The target was the SEA domain of mouse basement membrane-specific heparan sulfate proteoglycan core protein (perlecan). Its site spanned a helix, the adjoining strands and nearby loops.

Target sequence: QMVYFRALVNFTRSIEYSPQLEDASAKEFREVSEAVVEKLEPEYRKIPGDQIVSVVFIKELDGWVFVELDVGSEGNADGSQIQEVLHTVVSSGSIGPYVTSPWGFKFRRLGT

Starting antibody Fv: VH: EVTLKESGPALVKPTQTLTLTCTFSGFSMYHSNDEDGWIRQPPGKALEWLANIKSKGGKIYNPSLKNRLTISKDTSKNQVVLTMTNMDPVDTATYYCARGSYIGFYVWGQGTMVTVSS VL: DIQMTQSPSSLSASVGDRVTITCLASEDIAGKLAWYQQKPGKAPKLLIYAAYYLKSGVPSRFSGSGSGTDYTLTISSLQPEDFATYYCQQYVDYPLTFGGGTKVEIK

Computed backbone of the complex, before any changes:
């Protein structure tokens, strides 16, 4: 049974905001989305169960670019390992060519 | 921006096999989470999902139609193909192809009307 | 299979009215819900995904809300071009399933 979690990740000012970032079909959104998936899915393969990563929205707050993403997981219903992997990657400071910060990080289980 | 166009016969006789082709054109890189799918709509009725094919080739079928459907793709031609066997008049519908992901079916073809009758 | 029950099946409203359409899932879909608009003779068009986010180019009078099994599409001030049939769709699990549709008619 797949359980979903949603996280908010701060990409700092390393992404120049444009309205196309809010369009999930646009190249700008998809480039960020691919970088996120390419970084996180190998990390999630190191823990038990199947994990699926998707970017659902990208937004700007006060010049900072935030990425909302979902992680679906089979076998990790409490979400602690899912959160720990993500927070560790974010805290390491980069995803692909983008600089990340743990400042403003949020994580919650969906469906509750 | 990617566009989708369905092609195939407008009229099919009962028991025949329907083959529909969805051709993708315009700017689009295949995203790892994309799925291409087929949805049909009988006249005046609701939408019914038929099948999806994942970017890496995995295939998923509506279980109510699974033994009648085959979905495949030819990335060299930018095409996704649906085959549906043993057509019956109740299968008369507009058939759409669409591309979706974790954001739903975000782009659709114009649809092609398929009538099944003698 | 996850059943999507959409209500009402049809409604009539005046320009400027607030219109609310409800979609009920037979089990928790975790916000993995899309809303589509379909005008006669045309393909469906994505309006809202992930229950809440407007597809680029969709007017801000459209909004989505809900969680768990209960979801709502709201048109805050109905316009003549909003005459259409609206469908919800879950994409949390296969088979992908749509609601039965809500036809919105302008008085």

All structures and outcomes below were predicted computationally, and none was measured. Numbering is sequential along each chain; antibody residues are labelled heavy or light, and all others belong to the target. Each mutant was compared with the reference, the best design up to that point.

Given heavy M29L, the model expected greatly diminished binding. Heavy Met29, in CDR-H1, had only grazed Arg30, yet the mutant could not be placed reliably on the target. So marginal a contact did not explain the loss.

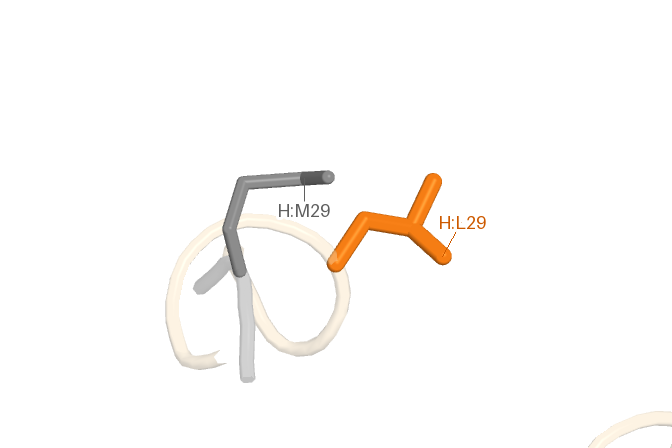
Heavy M29L, with the old side chain gray and the new one orange; target residues, blue in close-ups, are too distant to appear here. Throughout, dashed lines are the polar contacts of just the one model drawn; only those that persist from model to model count as bonds in the text.

Heavy I103L + light Y49L, when placed in the reference, shifted predicted binding very unfavorably, leaving no dependable binding mode. Heavy Ile103 had rested on Ala24, and framework residue light Tyr49 had hydrogen-bonded to the Val56 backbone. A leucine side chain cannot make that bond, although neither mutation could be blamed individually.

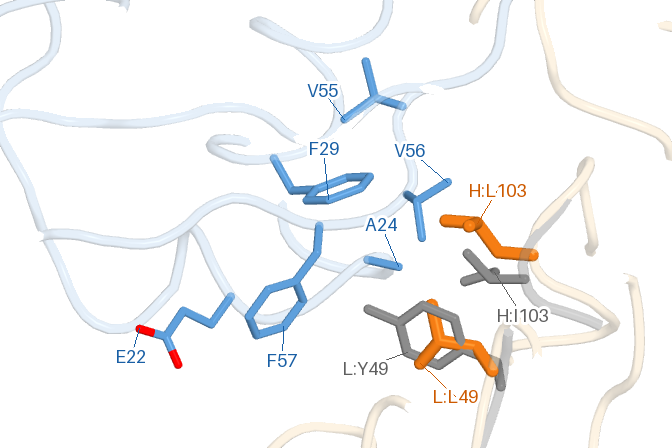
Heavy I103L + light Y49L beside target Ala24, Val55, Val56 and Phe57.

The computed result for heavy M29E + light K32L was far poorer binding, again without a trustworthy complex. Light Lys32, in CDR-L1, had packed against Tyr4 and formed a salt bridge with Asp70, despite the nearby positive Arg6. Losing that bridge may have mattered, but so may the new charge at heavy position 29.

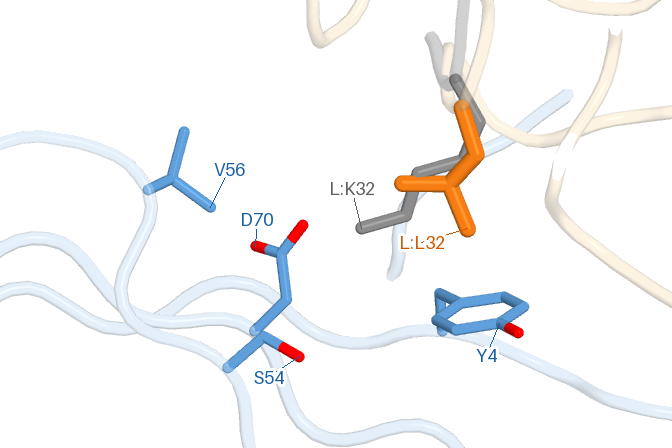
Light K32L beside target Tyr4, Ser54, Val56 and Asp70.

For the heavy I103N + Y106F mutant, predicted binding strength grew slightly, and it became the reference. In CDR-H3, heavy Asn103 preserved the Ala24 contact, while heavy Phe106 stayed against Ser25 but lost the tyrosine's packing and hydrogen bond with Arg30. Elsewhere, heavy His31 gained a bond to the Glu34 backbone and light Tyr53 reached Val56, so the benefit may have been indirect.

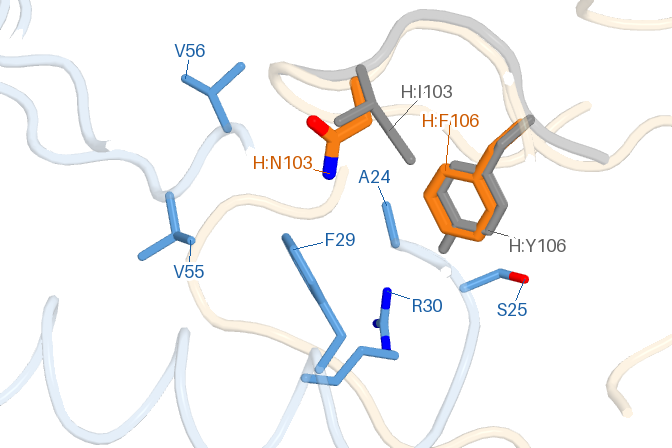
Heavy I103N + Y106F with target Ala24, Ser25 and Arg30.

Once heavy M29L + H31T + N33Q was introduced, the modelled interaction strengthened slightly, and all three mutations were carried forward. Heavy Leu29 kept the backbone hydrogen bond that methionine now made to Arg30 and added packing against Arg30 and Glu31. Heavy Thr31 still touched Arg30 and Glu34 without histidine's hydrogen bonds, and heavy Gln33 exchanged a bond to the Val53 backbone for contact with Val37. No single mutation could be credited, but the earlier cost of heavy M29L apparently depended on context.

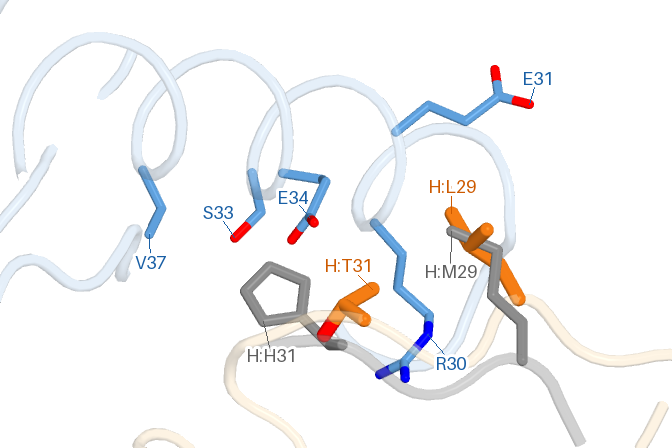
Heavy M29L + H31T with target Arg30, Glu31, Ser33 and Glu34.

Given heavy L29P + Q33R + N103V, the model expected essentially unaltered binding, and the reference stood. Heavy Arg33 paired with Glu41, touched Ile52 and bonded to the Val53 backbone. Heavy Pro29 kept the backbone bond but packed against Lys27 instead of Arg30 and Glu31, while heavy Val103 remained on Ala24. Gains and losses may have cancelled.

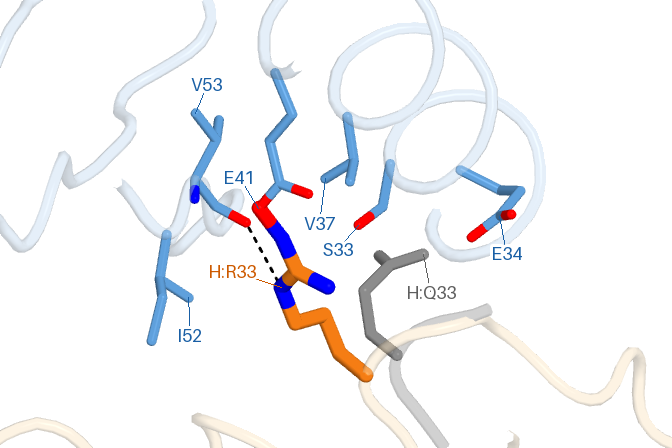
Heavy Q33R near target Val37, Glu41, Ile52 and Val53.

Light Y49I, placed in the reference, shifted predicted binding slightly unfavorably and was not retained. The tyrosine had lain against Ala24 and bonded to the Val56 backbone, whereas isoleucine scarcely reached either. Its shorter side chain and missing hydroxyl plausibly accounted for the decline, perhaps cushioned by new light-chain hydrogen bonds to Asp23 and Ser25.

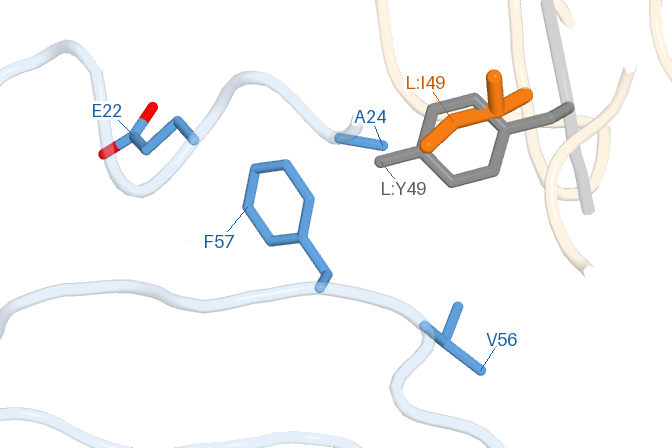
Light Y49I near target Glu22, Ala24, Val56 and Phe57.

The net prediction for heavy L29D was largely unaffected binding, so leucine stayed. Aspartate merely brushed Arg30, and heavy Ser32 lost its hydrogen bonds to Glu34. The contacts did not explain why these losses cost so little.

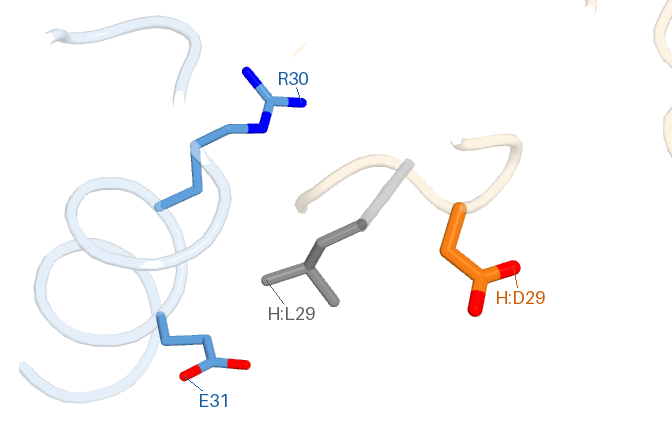
Heavy L29D beside target Arg30 and Glu31.

For the heavy Y30S + Q33R + Y102F mutant, computed binding strength shrank, leaving the reference unchanged. Heavy Arg33 again engaged Glu41 and Val53, heavy position 30 remained peripheral, and heavy Phe102 retained contact with Ile52 and Ser54. Packing was lost elsewhere, at Ala24, Arg30 and Glu31, which may have outweighed the salt bridge; the responsible mutation was not isolated.

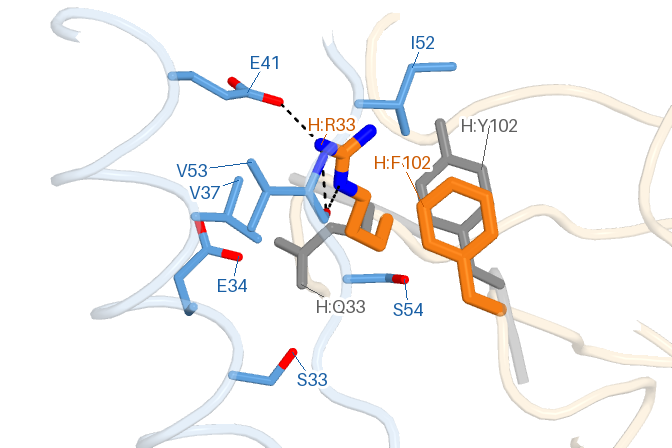
Heavy Q33R + Y102F with target Glu41, Ile52, Val53 and Ser54.

Once light G31E was introduced, the predicted interaction strengthened, and this mutant became the reference. Glycine had made no persistent contact from this CDR-L1 position, whereas glutamate formed salt bridges with Arg6 and Arg108. The gain probably arose from supplying a negative partner to this basic patch on the strands.

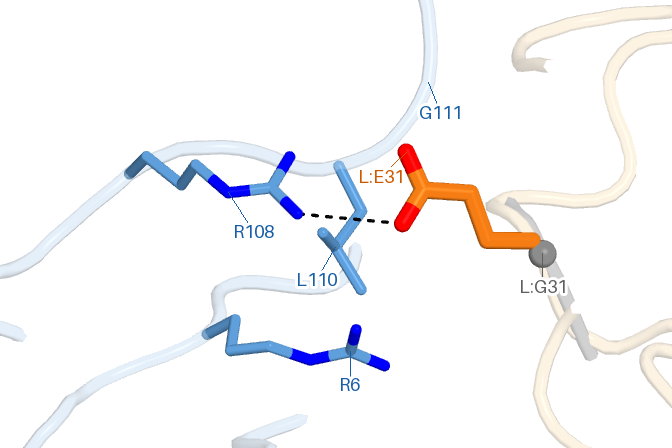
Light G31E with target Arg6, Arg108, Leu110 and Gly111.

Given light D28L, the model expected much the same binding, and aspartate was kept. Light Asp28 had touched Gly111 and bonded to the Thr112 backbone, while leucine only skimmed Gly111. These contacts with the domain's terminus therefore seemed to contribute little.

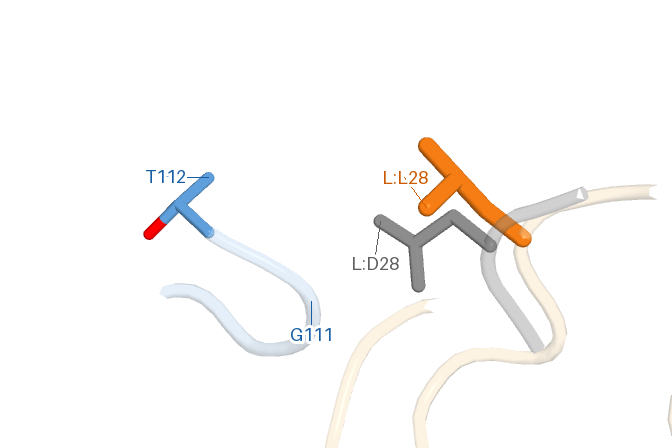
Light D28L beside target Gly111 and Thr112.

Heavy Q33R, placed alone in the reference, shifted predicted binding favorably and was carried forward. The glutamine had by then been hydrogen-bonding to Ser33 and Glu34. Arginine instead formed a salt bridge with Glu41 and bonded to Ser54 and the Val53 backbone. Its long, positive side chain appeared suited to spanning helix and strand, a benefit that the different backgrounds of the earlier arginine mutants may have masked.

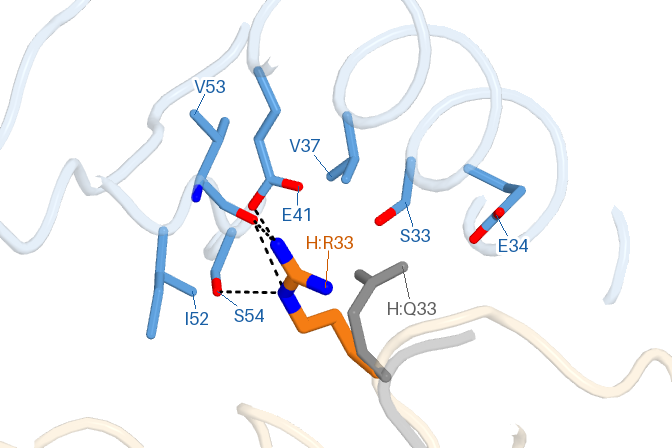
Heavy Q33R among target Ser33, Glu34, Glu41, Val53 and Ser54.

The computed result for heavy Y102F was nearly unaffected binding, and tyrosine remained. It had packed against Ser54, Val56 and Asp70 and hydrogen-bonded to Asp70, whereas phenylalanine lay against Ile52 and Ser54. The hydroxyl thus appeared dispensable.

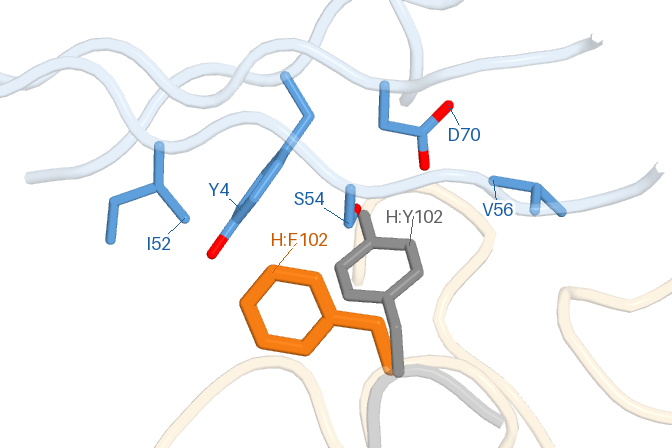
Heavy Y102F among target Ile52, Ser54, Val56 and Asp70.

For the heavy R33D mutant, predicted binding strength fell, and arginine was retained. Aspartate lost the bonds to Glu41, Val53 and Ser54 and made only glancing contact. It was probably both too short and of unsuitable charge for this acidic stretch of helix.

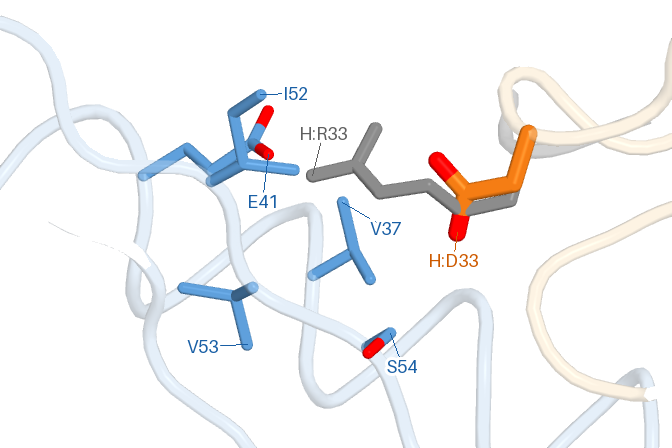
Heavy R33D near target Val37, Glu41, Val53 and Ser54.

The best design overall combined heavy M29L + H31T + N33R + I103N + Y106F with light G31E, and was predicted to bind far better than the starting antibody.

Final sequence: VH: EVTLKESGPALVKPTQTLTLTCTFSGFSLYTSRDEDGWIRQPPGKALEWLANIKSKGGKIYNPSLKNRLTISKDTSKNQVVLTMTNMDPVDTATYYCARGSYNGFFVWGQGTMVTVSS VL: DIQMTQSPSSLSASVGDRVTITCLASEDIAEKLAWYQQKPGKAPKLLIYAAYYLKSGVPSRFSGSGSGTDYTLTISSLQPEDFATYYCQQYVDYPLTFGGGTKVEIK

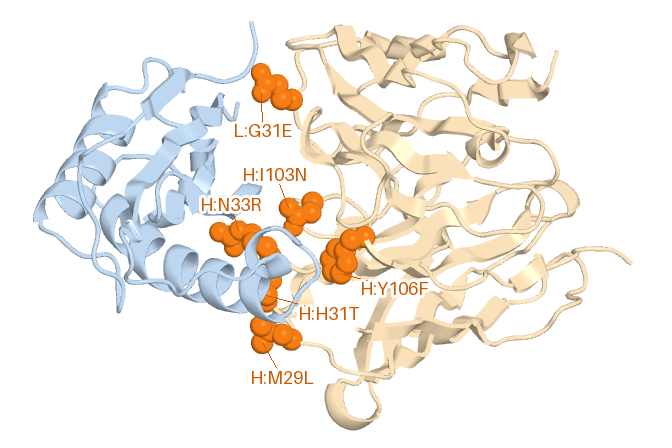
The final complex, with the target pale blue, the antibody pale orange and side chains differing from the start as orange spheres.

Taken together, the predictions favored complementary charges in two regions: a long, positive side chain at heavy position 33, reaching Glu41 and the strand at Val53, and an acidic one at light position 31, facing Arg6 and Arg108. Salt bridges from heavy Asp34 to Arg30 and light Lys32 to Asp70 accompanied these, although neither was probed alone. Tyrosine was slightly preferred to isoleucine at light position 49, and either tyrosine or phenylalanine served at heavy position 102. Light position 28 tolerated leucine, whereas the preference at heavy position 29 depended on context. The predictions argued against a short, acidic residue at heavy position 33 and against aliphatic replacements of light Tyr49 that forfeit its bond to the target backbone.